A binder for this site on SH3 domain-binding glutamic acid-rich-like protein 3, from teleost fish, faces two kinds of chemistry. The target's strands offer backbone groups that need hydrogen-bond partners, while its helices and loops mix greasy side chains with polar ones.

Target: MAILRHFPLKQQQSQIFSFLDSKKIKYQAVDITQGPSGKEEMRKKAGNPTALPPQIFNGDKYCGDFSAFYEAVEAGKGEAFFKL

Starting minibinder, 94 residues: SNLAEALKKNNGKGMYIAWEPDPLAGMDPELYDRLVADQMAIIRAVMRYGLSKEETLKKLKKVYEKYMKEASKEDAEKLEKYYKEMVKDIENDQ

Computed backbone of the complex, before any changes:
């Protein structure tokens, strides 16, 4: 659903970070607006030329976007979403 | 890029979240929080009750017109730009 992509970006990112913190999973948040090509690289690694942040990766494995994260947590599969 | 550099520093391992600052985060924080609350209520209604595209756009229009009236000139311009892009994305979806 398109409107879920417009869930306020601050809230999307905060929910992902809070989940990782609660499970004591280490992560690195990479601001893609610092330096050139950040958004393009994110889209390439996600395999989606129109992808919007936030995008979640475990090494070279693509985990998904906020919508996929939200649905996984709702299904009780939040930890599995991160491909640990 | 920063993402590529982060992966190199950690030998291609680790959890990475590609993120960016919210484009509306620089506006009046009280106004932003109220807008967020109203927009989240619409999103929940869409998810819970399956609002049509037309109903969703009508609700979003009311919310954004309200906050554009309350906002400073600068913040209203940010709201209008964001609103127009959001409507375009919704109209082009499914």

Every structure and binding outcome here is computed, and none is measured. Each mutant is built on and compared with the baseline, the best design so far, and substitutions always refer to the binder.

Problem: What does Y16V+W19I do, replacing two aromatics in the binder's strand with smaller, branched residues?

Solution: Predicted binding is greatly improved, and this mutant becomes the baseline. Val16 gives up packing against target Gln28, while Ile19 trades packing on target Val30 for Phe17. Both keep their backbone hydrogen bonds to the target. Beta-branched residues favor strands and may steady this pairing, though neither substitution can be credited alone.

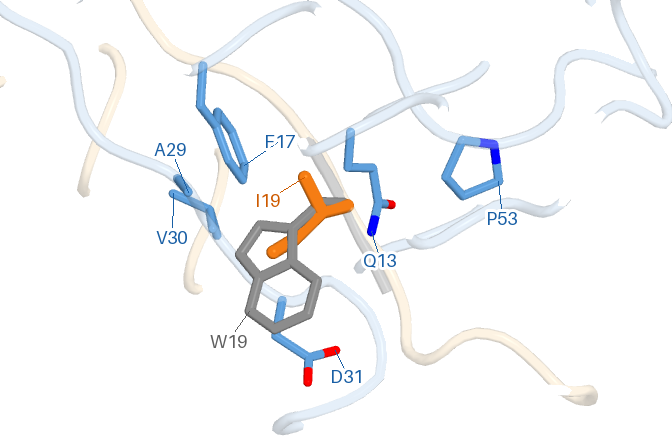
W19I, with the old side chain gray, the new one orange, and target residues including Gln13, Phe17 and Val30 blue. Dashes in these pictures mark polar contacts in a single prediction; the discussion ignores those that don't recur across predictions.

Problem: How does M15L+V16F fare, at the entrance to that strand?

Solution: It ranks lower. Leu15 keeps methionine's partners and adds target Leu20, and Phe16 restores packing on target Gln28. These added contacts do not explain the decline, but losing valine's strand preference might.

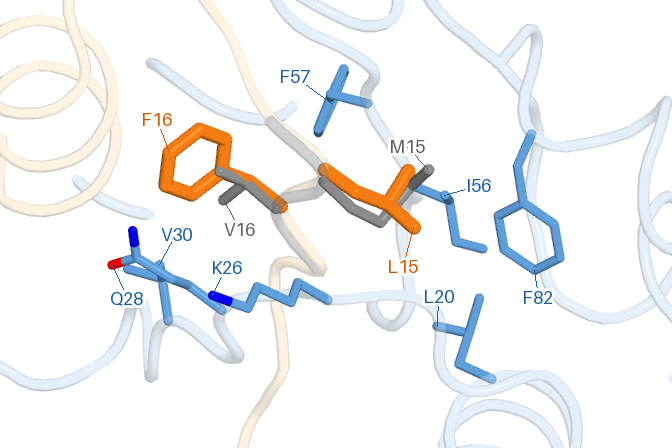
M15L+V16F among target residues including Leu20, Gln28 and Phe82.

Problem: Does removing a charge from binder helix 4 with E85Q matter?

Solution: The substitution is predicted to be deleterious. Glu85 only grazes target His6, and Gln85 has no lasting partner. Binder Tyr82 also leaves His6, but other contacts form, so the cause is unclear.

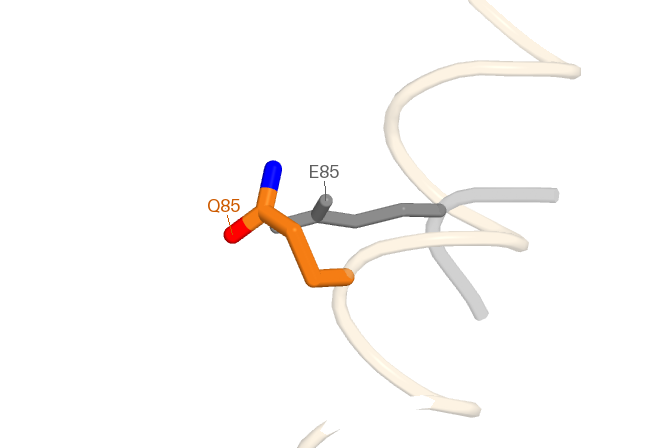
E85Q, with no target residue near enough to draw.

Problem: What follows from E20W, in the loop after the binder's strand?

Solution: Predicted binding is sharply reduced. Like glutamate, tryptophan touches target Leu9 and Pro53, and it exchanges Thr33 for Ile32 and Leu52. Neighboring binder Ile19 loses target Phe17, suggesting that the bulky ring disturbs the strand's seating.

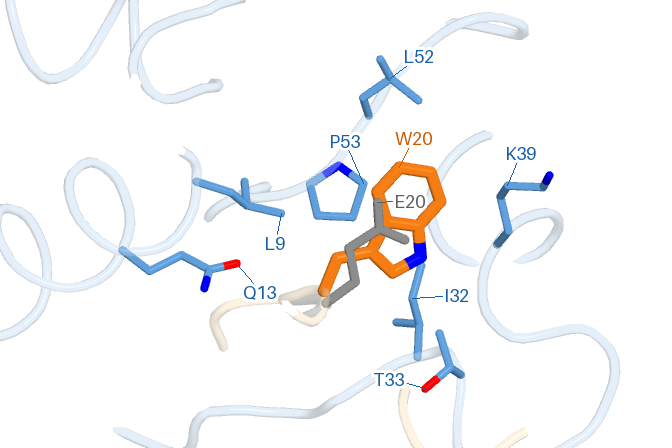
E20W with target residues including Leu9, Ile32, Leu52 and Pro53.

Problem: Where does V46M+E85S, in binder helices 2 and 4, rank?

Solution: Lower than the baseline. Met46 lies against target Ile3, whereas valine meets Met1, and Ser85 gives up the faint touch on target His6. Since E85Q also ranks lower, losing the acid may contribute.

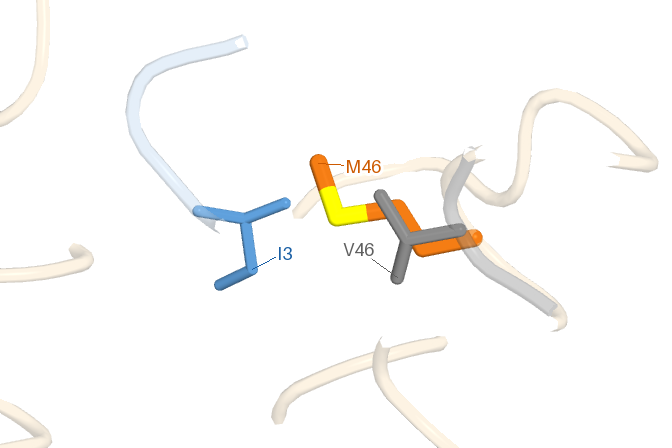
V46M beside target Ile3, with the old binder overlaid on the new pose.

Problem: What happens when G12R+P21K puts positive charges in the loops flanking the binder's strand?

Solution: The mutant ranks far lower. Arg12 rests against target Asp60, which glycine hardly reaches, while Lys21, like proline, only skims target Leu9 and Asp31. The contacts explain little; glycine and proline may be shaping these loops.

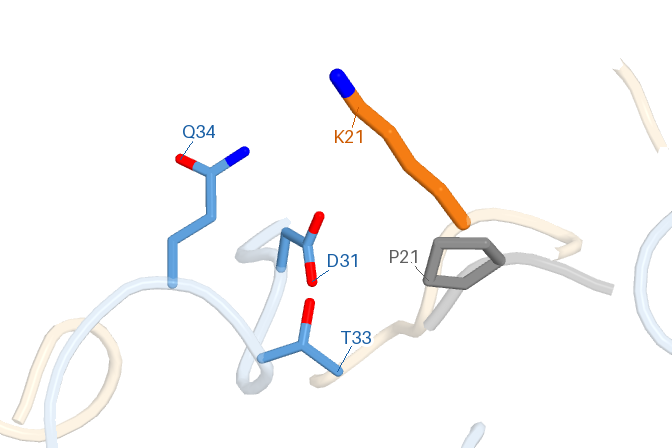
P21K near target Asp31, Thr33 and Gln34.

Problem: How does binder helix 2 respond to V36K?

Solution: Predicted binding is greatly reduced. Val36 sits against target Phe7, Pro8 and Gln11, and lysine retains only Gln11. A long, charged side chain probably suits the two nonpolar rings poorly.

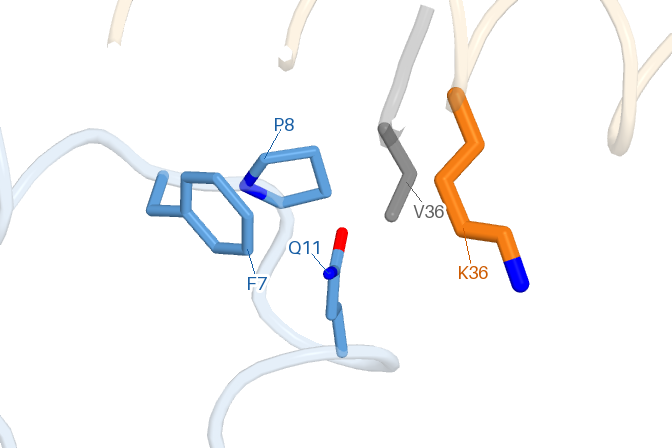
V36K facing target Phe7, Pro8 and Gln11.

Problem: What is the effect of Q39Y, a turn further along?

Solution: It is predicted to be strongly deleterious. Gln39 hydrogen-bonds to the backbone of target His6 and leans on Phe7. Tyrosine holds neither contact, presumably because its rigid ring cannot put a donor where the amide does.

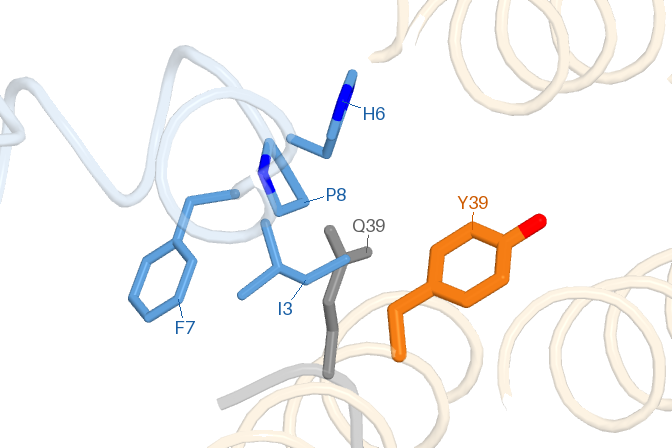
Q39Y with target Ile3, His6, Phe7 and Pro8.

Problem: What comes of D22P+M86F, in the loop after the binder's strand and in helix 4?

Solution: This mutant ranks far lower, and its placement on the target is uncertain. In the baseline, Asp22 hydrogen-bonds to the backbone of target Leu9 and Lys10, and Met86 touches target His6. Proline cannot make those bonds, but either substitution could be responsible.

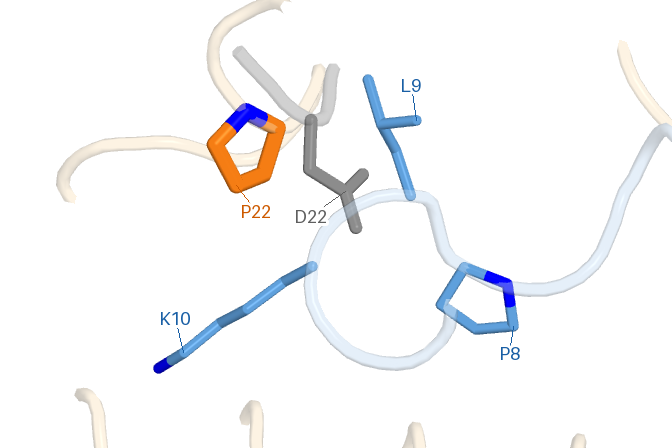
D22P near target Pro8, Leu9 and Lys10.

Problem: How does Q39F, a ring without tyrosine's hydroxyl, behave in helix 2?

Solution: Predicted binding is again much reduced. Phe39 loses the bond to target His6 and finds no stable partner. The two aromatics together suggest that this spot prefers a slim hydrogen-bond donor.

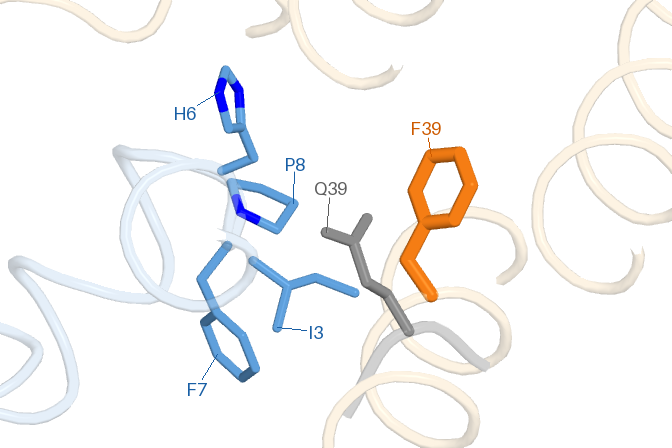
Q39F with target Ile3, His6, Phe7 and Pro8.

Problem: What does A18V+D89N do, enlarging a strand residue and neutralizing one in helix 4?

Solution: The pair is predicted to be deleterious. Val18 adds target Ile32 and Phe57 to alanine's contact with Met42. Asn89 still touches target His6 but loses the hydrogen bond to it and the salt bridge with Arg5, which may outweigh the extra packing.

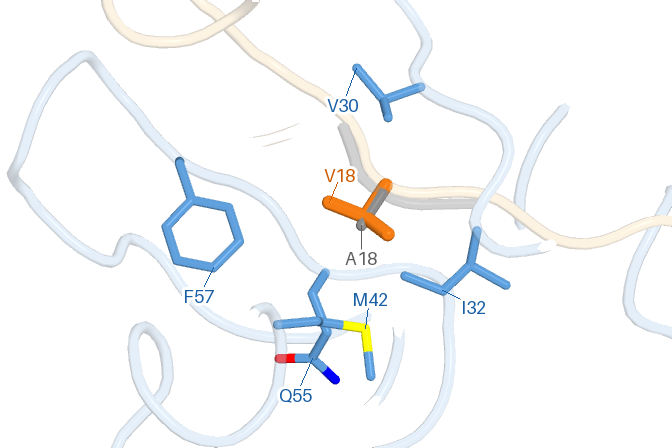
A18V among target residues including Ile32, Met42 and Phe57.

Problem: How do two leucines, A18L+I43L, fare in the strand and helix 2?

Solution: Predicted binding is reduced. Leu18 adds target Val30, Ile32 and Phe57, while binder Leu3 loses target Met42. Leu43 keeps target Leu4 but exchanges Ile3 and Phe7 for Tyr70. Crowding at the strand and a poorer helix fit are both plausible.

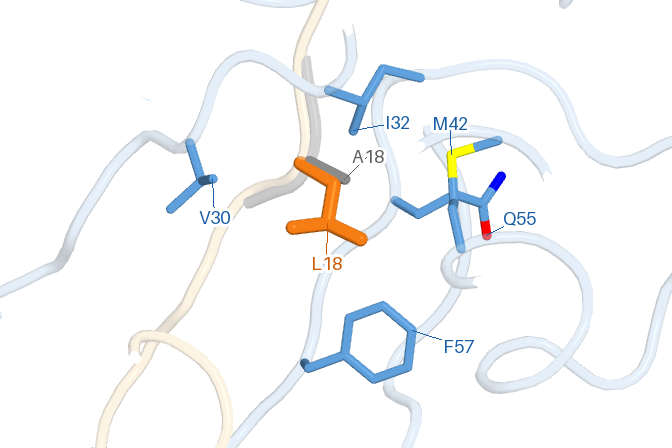
A18L among target residues including Val30, Ile32 and Met42.

Problem: Does the hydrophobic swap M86I in helix 4 change anything?

Solution: Yes, it ranks far lower. Both side chains touch target His6, so that contact offers no explanation. Binder Ile90 loses target Ala2, and beta branching may unsettle this helix.

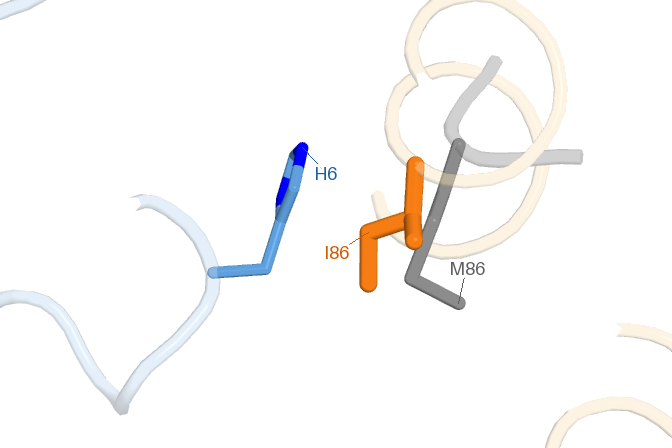
M86I beside target His6, with the old binder overlaid on the new pose.

Problem: What results from G12Y+G14Y, in the loop before the binder's strand?

Solution: Predicted binding is steeply reduced. Tyr12 gains packing on target Gly59 and Asp60 and a hydrogen bond to the latter. Tyr14 meets target Lys26 and Tyr27 but drops the backbone bond to Gly59. The loop may need conformations that glycine adopts most easily.

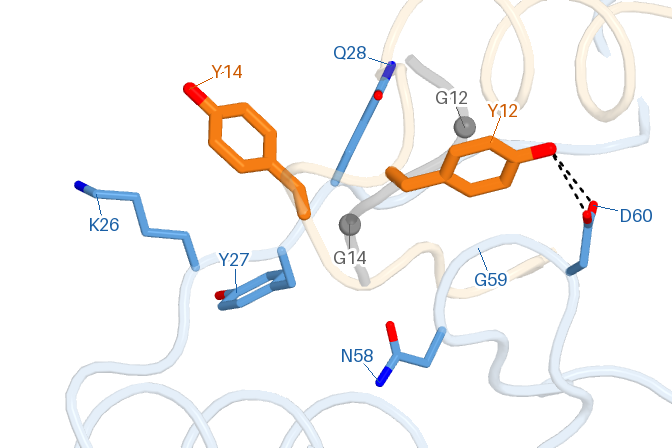
G12Y+G14Y with target residues including Lys26, Tyr27, Gly59 and Asp60.

Problem: What about S1N, at the binder's amino terminus?

Solution: It ranks lower. Serine only brushes the target, whereas asparagine bonds to the backbone of target Ser37 and contacts Glu41. Far away, binder Val36 and Gln39 lose target Phe7, but nothing local accounts for the outcome.

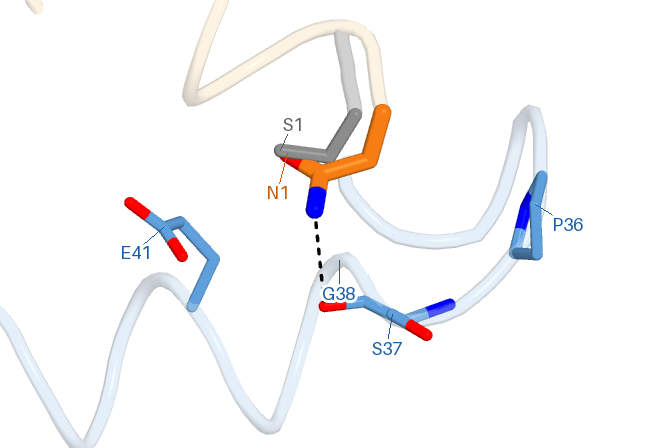
S1N near target Pro36, Ser37, Gly38 and Glu41.

Problem: How does K9M+D22N fare, removing charges from helix 1 and the loop after the strand?

Solution: It is predicted to be strongly deleterious, and no reliable bound arrangement emerges. Binder Lys9 scarcely reaches target Gln28, while Asp22 holds the backbone of target Leu9 and Lys10. Suspicion falls again on replacing Asp22, although it is never changed alone.

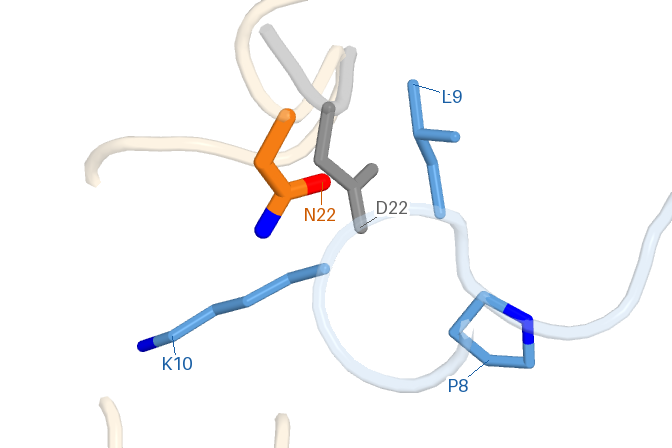
D22N near target Pro8, Leu9 and Lys10.

Problem: What does M15P+E20G do, at the two ends of the binder's strand?

Solution: Predicted binding is improved, and both substitutions join the baseline. Pro15 keeps target Tyr27, Phe82 and the backbone bond to Gln28, and trades Asn58 for nonpolar Ile25 and Leu84. Gly20 sheds packing on target Leu9, Thr33 and Pro53 but retains its backbone bond to Gln13. Proline may fit the greasy patch better, or glycine may relax the loop; their effects cannot be separated.

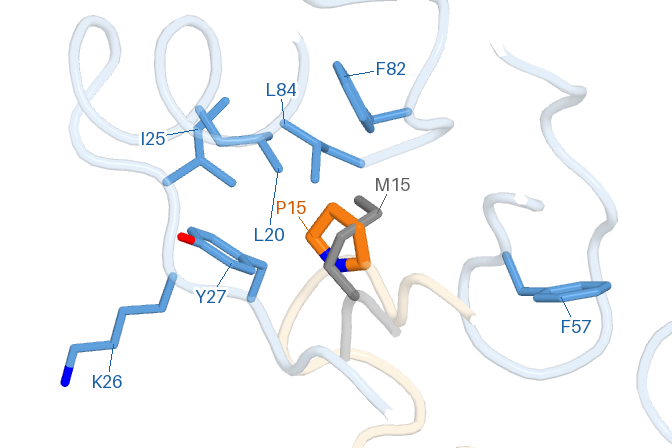
M15P among target residues including Ile25, Tyr27, Phe82 and Leu84.

Problem: What happens when V36A shortens a side chain in helix 2?

Solution: The mutant ranks higher and becomes the baseline. Alanine keeps valine's target partners, Phe7, Pro8 and Gln11. Binder Tyr32 and Asp33 gain hydrogen bonds to the target's Leu9 backbone and Gln11, respectively, while binder Gly20 and Asp22 lose theirs. Unlike lysine, small, nonpolar alanine may let the helix settle more snugly.

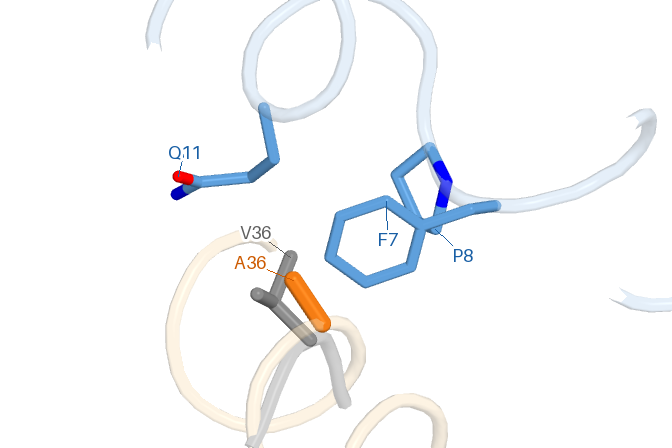
V36A facing target Phe7, Pro8 and Gln11.

Problem: How does L35M+R44K, also in helix 2, compare?

Solution: Predicted binding is essentially unchanged, so the baseline stays. Before and after, position 35 only grazes target Pro8 and position 44 target Tyr70, probably too lightly for conservative swaps to matter.

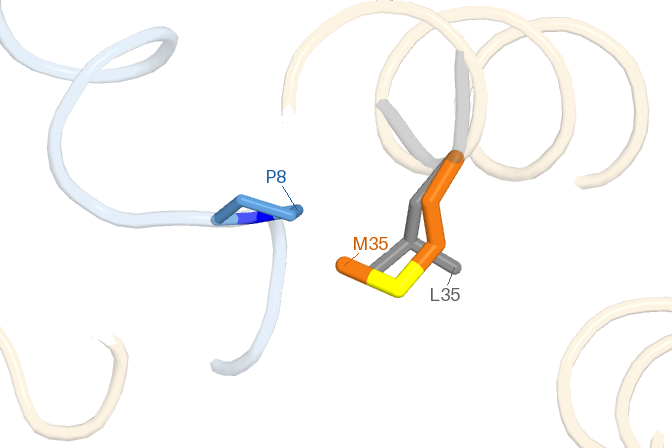
L35M beside target Pro8.

The best design carries M15P+Y16V+W19I+E20G+V36A. It ranks far higher than the start, and its interface is predicted with confidence.

Final sequence: SNLAEALKKNNGKGPVIAIGPDPLAGMDPELYDRLAADQMAIIRAVMRYGLSKEETLKKLKKVYEKYMKEASKEDAEKLEKYYKEMVKDIENDQ

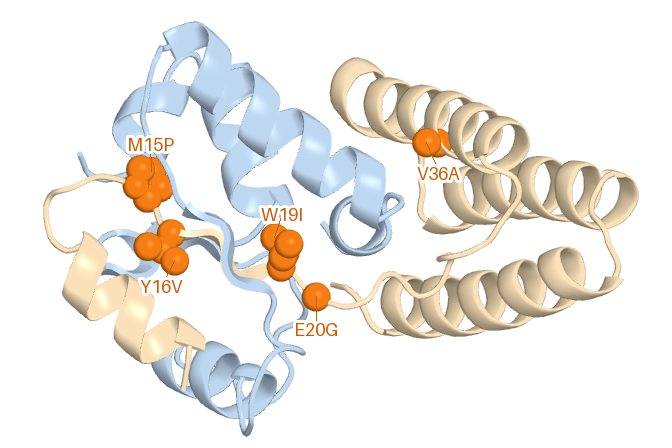
The final complex, with the target pale blue, the binder pale orange and the changed side chains as orange spheres.

For this target, the predictions favor a binder strand whose backbone pairs with target Gln28, Val30 and Ile32 on one side and Gln55 and Phe57 on the other. Binder Val16, Ile17, Ala18 and Ile19 give it compact, nonpolar side chains, flanked by Pro15 against a hydrophobic patch and a flexible Gly20.

Around the target's amino-terminal segment, they favor a small nonpolar residue at binder position 36, glutamine at 39 for the backbone of target His6, and methionine at 86. Binder Met40, Ile43 and Val46 supply hydrophobic packing, and Asp89 pairs with target Arg5, though their individual worth is untested. Binder Glu85 also appears worth keeping, as, less certainly, does Asp22.

The predictions disfavor lysine at binder position 36, aromatics at 39, tryptophan at 20, isoleucine at 86, and the mutants that replace loop glycines with large residues. Extra contacts alone are a poor guide to predicted binding here, since larger side chains often touch more of the target and still rank lower.